Side-chain swaps in a minibinder against a Lokiarchaeota ferredoxin-type protein

The target is a 4Fe-4S ferredoxin-type domain-containing protein from a Candidatus Lokiarchaeota archaeon.

Target sequence: MNMKAKKFYSPVITLVEVCHKCRACVYICPVKAIKFGVSELIVDRKKCAEYIFSTEDQECIECATECHTGALSLQLFEINEDGEVRRIEED

Starting binder, the first template: PMPKVRKIQRKIYRALRKPIKENPDFRNEVYKTVLKILGSEEIARAARDTYDEYKKAHPEEFKKKPRRFARDALLAILRALRIRILLFLLANN

Backbone model:
């Protein structure tokens, strides 16, 4: 219990079939945490988390609302003191 | 105008992010919230209609993962309202 893990929402493409790789999510990200790799969306989760934790809201919805087709959703992640990130299930 | 649209989207999100965890069936709450923030029955109805359309399209998620359903529905509503919010700001500026 001494890990002091923190939770945050971060983007994942959950509807691949409607993602046209328009890069709107890349451009809108306040900290440029998002890019497209060869076959997948790549998100620097640590950078995303650090931005979120610096805000009053403790959440960021910019990429999700900018994604017109809804291909991108916000999923729950956890980051520990060592900067290790893992996806966790939301009840 | 788009920075203001995003600011309004965030305001709606902030108002609803906790209530929707308590009641994922937030059809009436989104209407009331949008009406309170924008003063537009037209946009509030559009938000409620979008909720209804989203729920109809995702009935299994509502049953299995109601809190995730609620957040995804709210985001879908914010996307759907984008043009209406823009036009509202242009008309009232």
């Amino acid at each position: 219990m001494n890990m002091k893990a923190k939770k945050f929402y971060s983007p994942v493409i959950t509807l691949v079939e409607v993602c046209h790789k328009c890069r709107a999510c890349v451009y809108i990200c306040p900290v440029k945490a998002i890019k497209f790799g060869v076959s997948e969306l790549i998100v620097d989760r640590k950078k995303c988390a650090e931005y979120i934790f610096s805000t009053e809201d403790q959440e960021c919805i910019e990429c999700a609302t900018e994604c017109h087709t809804g291909a991108l959703s916000l999923q729950l992640f956890e980051i520990n003191e060592d900067g290790e990130v893992r996806r966790i299930e939301e009840d | 105008p788009m920075p203001k649209v995003r600011k309004i989207q965030r305001k709606i999100y902030r108002a609803l992010r906790k209530p929707i965890k308590e009641n994922p069936d937030f059809r009436n709450e989104v209407y009331k919230t949008v009406l309170k923030i924008l003063g537009s029955e037209e946009i509030a109805r559009a938000a409620r209609d979008t909720y209804d359309e989203y729920k109809k399209a995702h009935p299994e998620e509502f049953k299995k993962k109601p809190r995730r359903f609620a957040r995804d529905a709210l985001l879908a509503i914010l996307r759907a309202l984008r043009i209406r919010i823009l036009l509202f700001l242009l008309a009232n500026n």

Every structure and change in binding here is predicted rather than measured.

1. Is the target predicted to be held more firmly after swapping the binder's arginine 68 to lysine and leucine 75 to arginine? No, far less firmly, so the template stays. Both sit in the fifth helix. Leu75 nestles against the target's Ile61, Ala64 and Leu74, while Arg75 keeps only Leu74. Lys68 trades a position near the target's like-charged Arg87 for contact with Glu90. A charge on the hydrophobic patch is the likelier culprit, though the swaps are not separated.

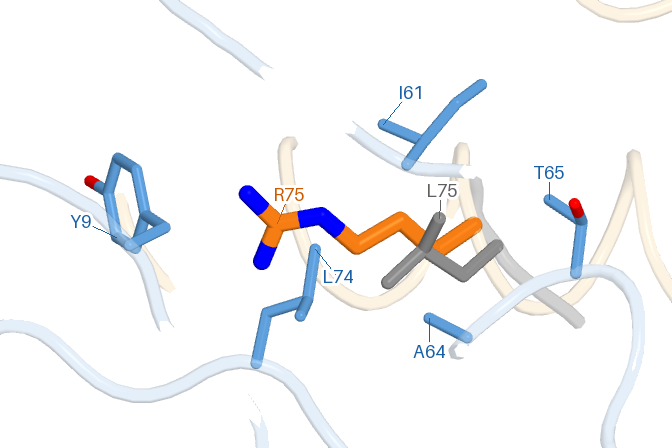
Leucine 75 to arginine near the target's Ile61, Ala64 and Leu74, with the old side chain gray, the new one orange and target residues blue. These views use one predicted model apiece and draw its polar contacts as dashes; the description keeps to bonds found in a majority of the models.

2. Which way does predicted binding move with arginine 17 to tyrosine? Downward. From the binder's first helix, Arg17 rests on the target's Asp57 and hydrogen-bonds to its backbone. Tyr17 instead touches and hydrogen-bonds to Glu59, apparently a poor exchange for a positive charge beside this acidic loop.

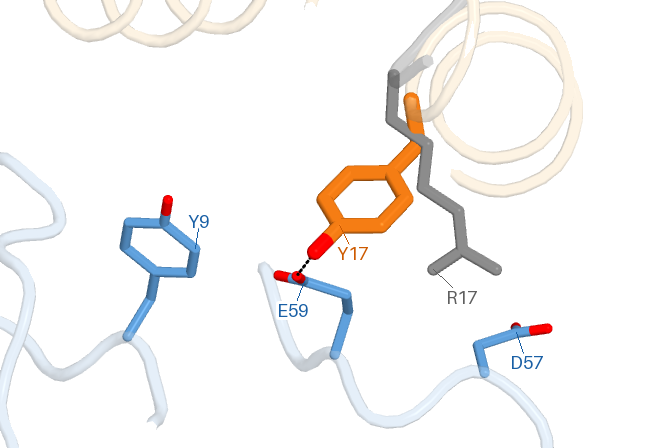
Arginine 17 to tyrosine, with the target's Tyr9, Asp57 and Glu59.

3. Is the leucine 78 to tyrosine variant expected to bind less well than the template? Yes, far less well. In the fifth helix, Leu78 lies against the target's Thr65, and Tyr78 reaches Ile61 too. However, the binder's Arg6 loses the target's Ile28, and Arg17 loses Asp57. The bulkier ring may nudge the first helix out of place.

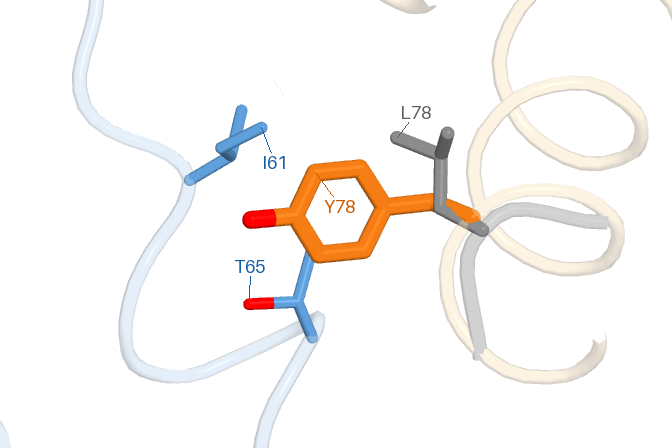
Leucine 78 to tyrosine, with the target's Ile61 and Thr65.

4. What is the computed verdict on arginine 17 to asparagine with arginine 79 to serine? Unfavourable, with weaker binding. Asn17 gives up the target's Asp57 and only grazes Glu59. Arg79, in the fifth helix, hydrogen-bonds to the backbone of the target's Ala64, Cys67 and Leu72, whereas Ser79 reaches just Thr65. Both replacements seem too short for the original partners, and either could be responsible.

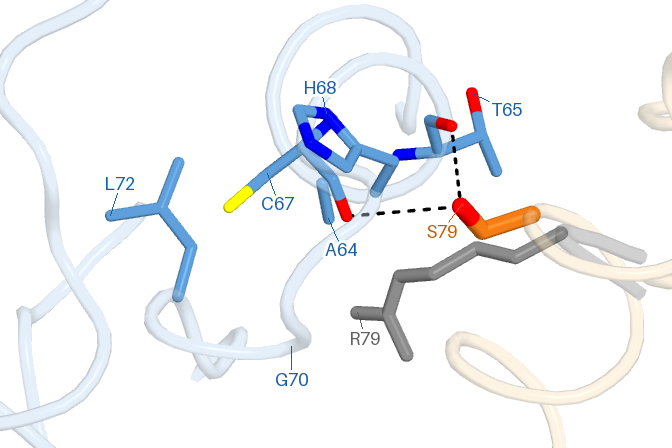
Arginine 79 to serine, with the target's Ala64, Thr65, Cys67 and Leu72.

5. Is arginine 68 to leucine with arginine 71 to isoleucine a predicted help, a hindrance, or neither? A hindrance. Arg71, also in the fifth helix, lies against the target's Tyr9, hydrogen-bonds to the Leu74 backbone and forms a salt bridge with Glu90. Ile71 retains only Tyr9, and Leu68 hardly meets the target. Losing those polar links plausibly outweighs any relief from removing the charge near the target's Arg87.

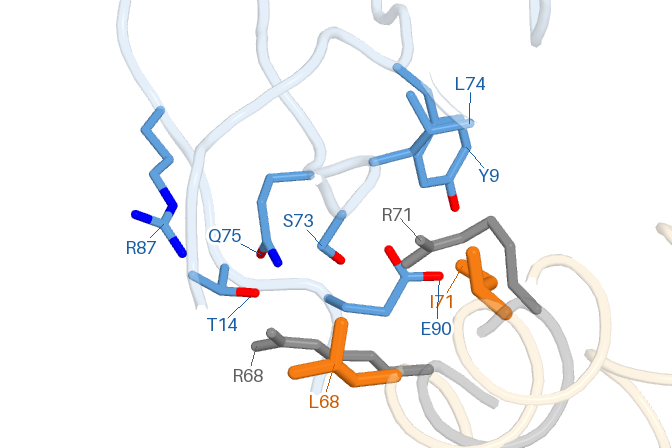
Arginine 68 to leucine and arginine 71 to isoleucine, with the target's Tyr9, Leu74, Arg87 and Glu90.

6. Does arginine 14 to lysine with leucine 75 to alanine improve modelled binding? No, it is a large regression. In the first helix, Lys14 preserves arginine's salt bridge with the target's Asp57. Ala75 merely brushes the target's Ala64 and abandons Ile61 and Leu74. This suggests that poorer filling of the hydrophobic patch is the main cost.

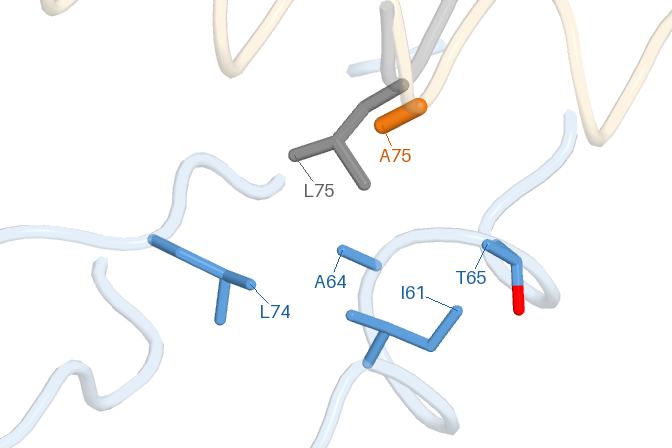
Leucine 75 to alanine, with the target's Ile61, Ala64 and Leu74.

7. Does arginine 10 to isoleucine with arginine 71 to isoleucine give a firmer predicted hold? No, a looser one. Arg10, in the first helix, touches the target's Ile61 and pairs with Glu62. Ile10 keeps Ile61 and adds Asp57, but cannot form a salt bridge. Ile71 loses its bridge to the target's Glu90 and scarcely reaches Leu74. Either lost charge could matter on so acidic a surface.

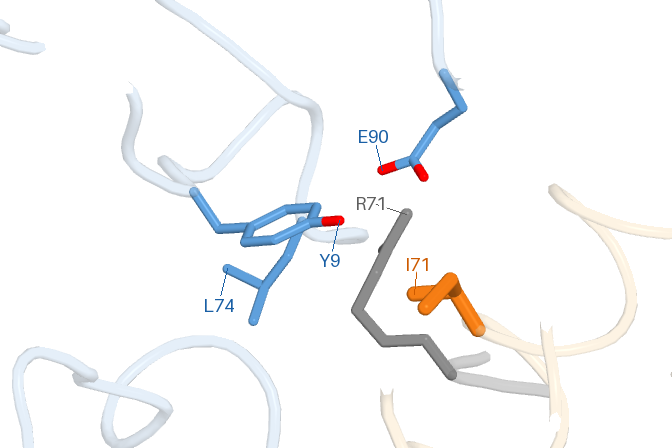
Arginine 71 to isoleucine, with the target's Tyr9, Leu74 and Glu90.

8. Where does computed binding go with arginine 10 to aspartate and tyrosine 13 to phenylalanine? Steeply downward. Asp10 puts a negative charge beside the target's Glu62, turning attraction into likely repulsion. A helical turn away, Phe13 still lies on the target's Glu59 and Ile61, but lacks the hydroxyl that bonds to Glu59. The charge reversal looks more damaging, although neither swap is tested alone.

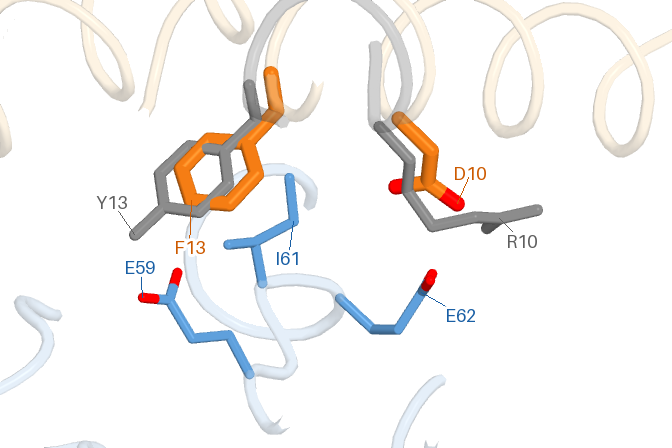
Arginine 10 to aspartate and tyrosine 13 to phenylalanine, with the target's Glu59, Ile61 and Glu62.

9. Is the arginine 6 to asparagine variant predicted to bind less well? Yes, less well. Early in the first helix, Arg6 leans on the target's Ile28, while Asn6 only skims Ile28 and Glu62. That lost contact need not be the cause, since asparagine is also a poor helix former.

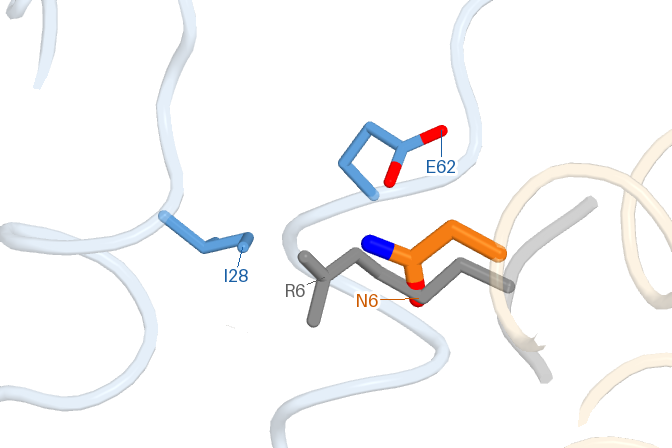
Arginine 6 to asparagine, with the target's Ile28 and Glu62.

10. What is the modelled verdict on arginine 67 to tryptophan with arginine 79 to lysine? Strongly unfavourable. In the fifth helix, Trp67 touches the target's Glu90 but forfeits arginine's salt bridge with Asp91. Lys79 meets the target's Cys67 and His68 without making arginine's backbone hydrogen bonds. Charge alone seems unable to replace the branched guanidinium group, though Trp67 may share the blame.

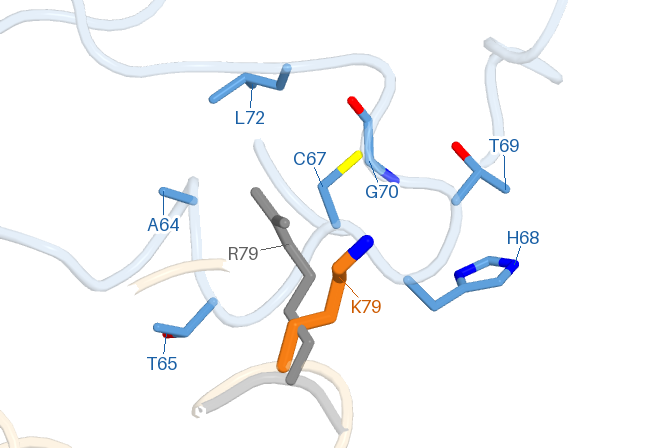
Arginine 79 to lysine, with the target's Ala64, Cys67, His68 and Leu72.

11. Does arginine 68 to glutamine help predicted binding, hinder it, or neither? It helps, and this variant becomes the template. Neutral Gln68 removes the like-charge pairing with the target's Arg87, probably easing repulsion, and makes a backbone hydrogen bond with Asp91. The binder's Asp72 also gains a hydrogen bond to the target's Ser73. The improvement comes even though the binder's Tyr13 loses its bond to Glu59.

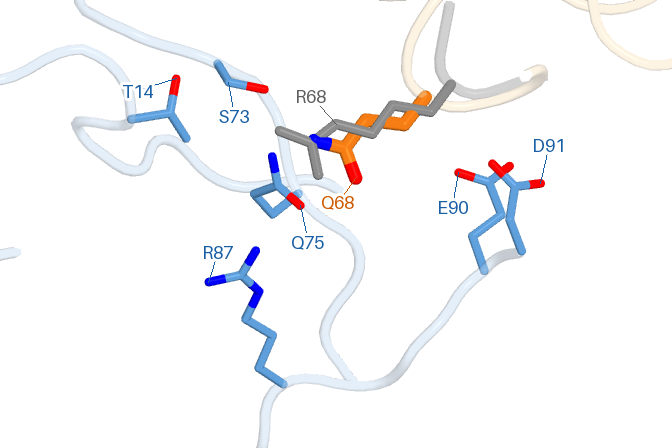
Arginine 68 to glutamine, with the target's Ser73, Arg87 and Asp91.

12. Is proline 24 to lysine with aspartate 72 to glutamine a computed improvement? No, binding is about the same, so the template stays. Position 24, in a binder loop, makes no lasting target contact either way. In the fifth helix, Gln72 exchanges aspartate's hydrogen bond to the target's Ser73 for one to the Leu74 backbone, perhaps an even trade.

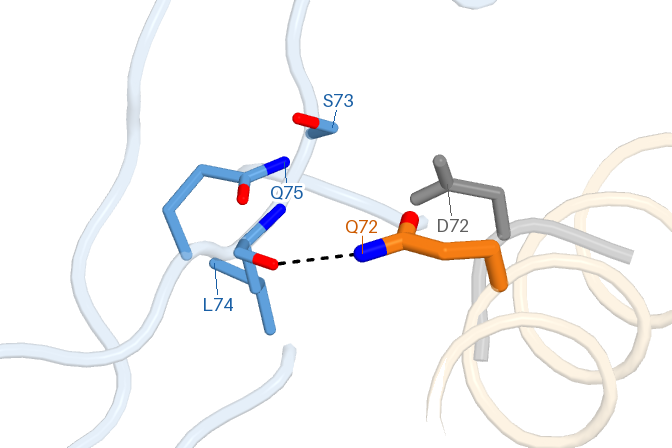
Aspartate 72 to glutamine, with the target's Ser73, Leu74 and Gln75.

13. Should we expect a firmer hold from arginine 10 to histidine with arginine 17 to tyrosine? No, a far weaker one. His10 keeps the target's Ile61, but its link to Glu62 becomes a hydrogen bond rather than a salt bridge. In this template Arg17 bonds to the target's Asp57 backbone and pairs with Glu59, whereas Tyr17 has no stable partner. Tyr17 is unfavourable alone in step 2, and His10 may add to the loss.

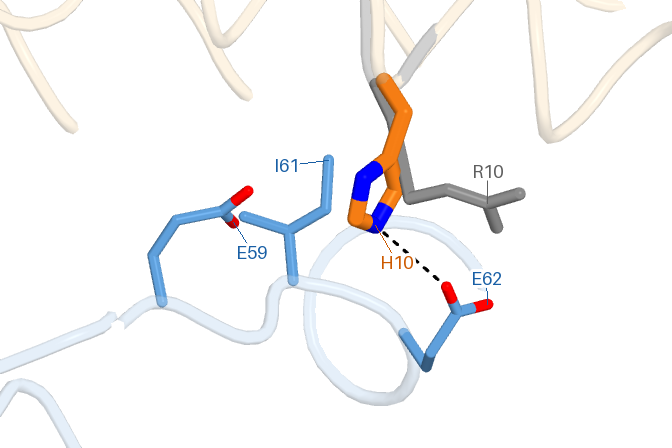
Arginine 10 to histidine, with the target's Glu59, Ile61 and Glu62.

14. Which way does modelled binding move with arginine 6 to phenylalanine? It stays roughly flat, and the template is kept. Phe6 lets go of the target's Ile28 and finds no lasting replacement, while the binder's Tyr13 and Arg82 gain hydrogen bonds to the target's Glu59 and Thr65. The Ile28 contact thus looks dispensable, and does not by itself explain step 9.

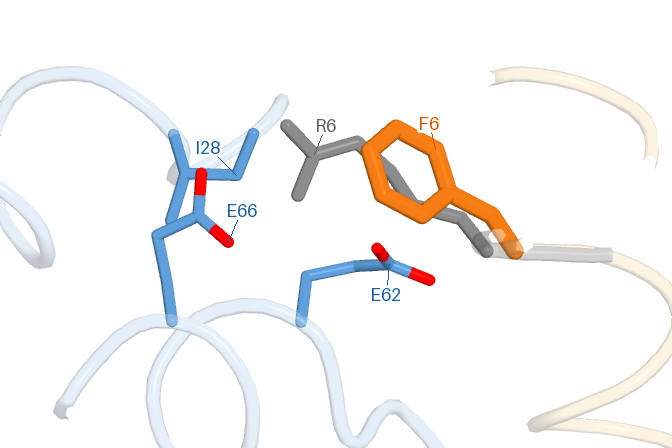
Arginine 6 to phenylalanine, with the target's Ile28, Glu62 and Glu66.

15. Is the arginine 79 to methionine variant computed to bind less well? Yes, much less well. Met79 rests on the target's His68 and Gly70, but its side chain cannot donate hydrogen bonds to the backbone of Ala64, Cys67 and Leu72. This lone swap shows that Arg79 matters in the model, probably through those bonds.

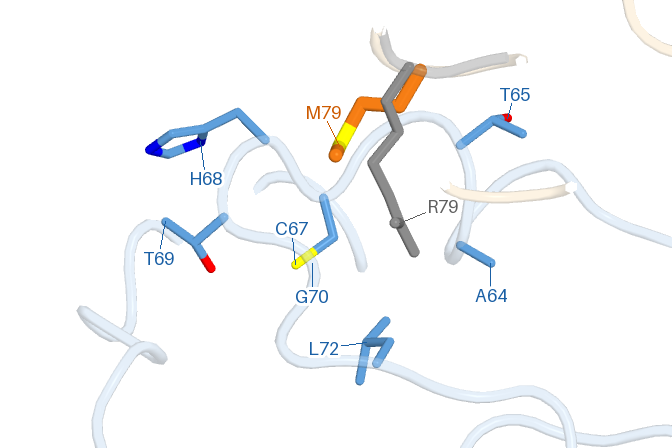
Arginine 79 to methionine, with the target's Ala64, Cys67, His68, Gly70 and Leu72.

16. What is the predicted verdict on glutamine 68 to aspartate with arginine 79 to methionine? Very unfavourable. Met79 spreads over the target's Thr65, Cys67, His68 and Gly70, again without hydrogen bonds. Asp68 loses the bond with the target's Asp91 and barely reaches Glu90. Since Met79 alone causes a large drop, little can be concluded about Asp68.

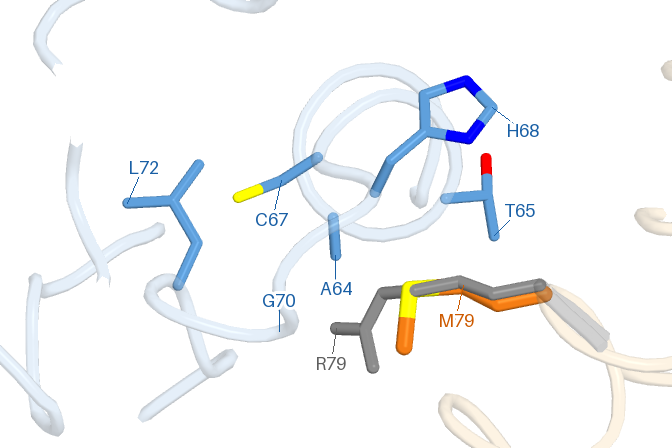
Arginine 79 to methionine, with the target's Thr65, Cys67, His68 and Gly70.

17. Is arginine 14 to leucine with arginine 71 to phenylalanine expected to help, hinder, or do neither? It hinders. Leu14 touches the target's Asp57 and Glu59 but loses the salt bridge to Asp57. Phe71 only grazes the target's Tyr9, giving up hydrogen bonds to Tyr9 and Leu74 and the bridge to Glu90. Both put nonpolar groups where charged ones seem better suited.

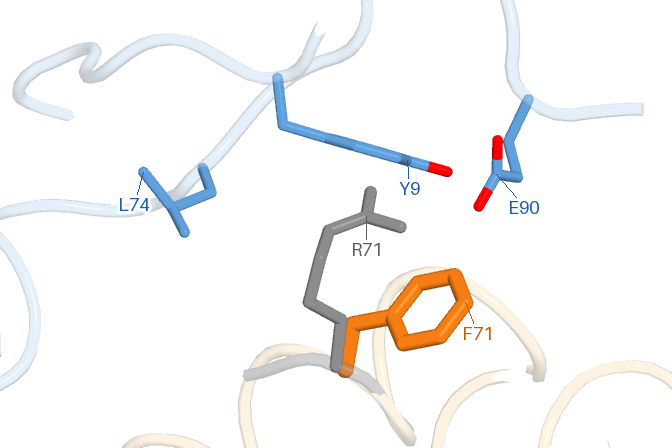
Arginine 71 to phenylalanine, with the target's Tyr9, Leu74 and Glu90.

18. Does lysine 4 to arginine with arginine 67 to lysine improve predicted binding? Yes, and this variant becomes the template. Position 4, in the first helix, has no lasting target contact before or after. Lys67 keeps arginine's contacts with the target's Glu90 and Asp91, and the binder's Tyr13 regains its bond to Glu59. That bond also returns in variants that do not improve, so the contacts leave the gain unexplained, and neither swap can be credited alone.

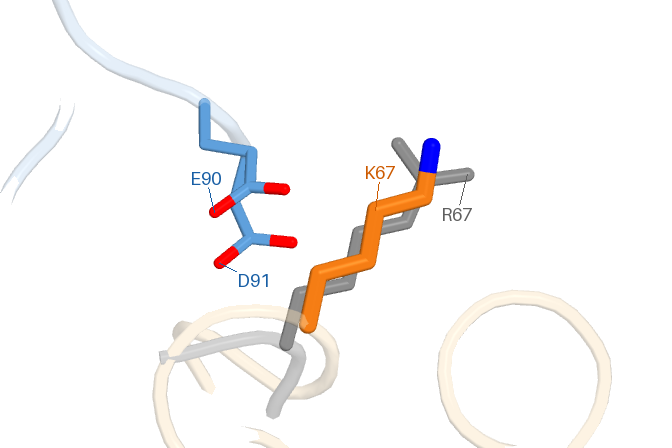
Arginine 67 to lysine, with the target's Glu90 and Asp91.

The best design carries lysine 4 to arginine, arginine 67 to lysine and arginine 68 to glutamine. It has a confidently modelled interface and is predicted to bind far better than the starting binder.

Final sequence: PMPRVRKIQRKIYRALRKPIKENPDFRNEVYKTVLKILGSEEIARAARDTYDEYKKAHPEEFKKKPKQFARDALLAILRALRIRILLFLLANN

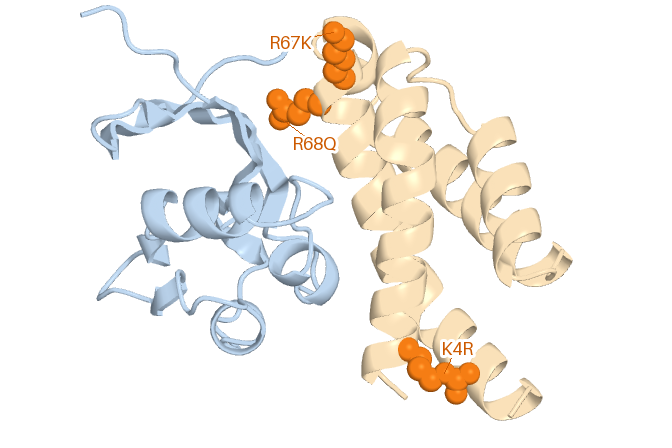
The final complex, with the target pale blue, the binder pale orange and side chains that differ from the start as orange spheres.

The predictions favor a small hydrophobic core surrounded by positive side chains. The binder's Leu75 covers the target's Ile61, Ala64 and Leu74, with Leu78 on Thr65. Arg79 has the clearest individual support, apparently for bonding to the target's backbone around Ala64. Arg17 suits the target's Asp57 and Glu59, where Tyr13 also rests. Paired swaps suggest keeping the binder's Arg10, Arg14 and Arg71 opposite Glu62, Asp57 and Glu90, respectively. Lys67 sits by the target's acidic tail, but position 68, near the target's Arg87, does better as neutral glutamine than as arginine.

The predictions argue against tyrosine at binder positions 17 or 78, asparagine at 6 and replacing Arg79. With less certainty, they also disfavor shrinking or charging Leu75, an acid at 10 and nonpolar side chains at 71.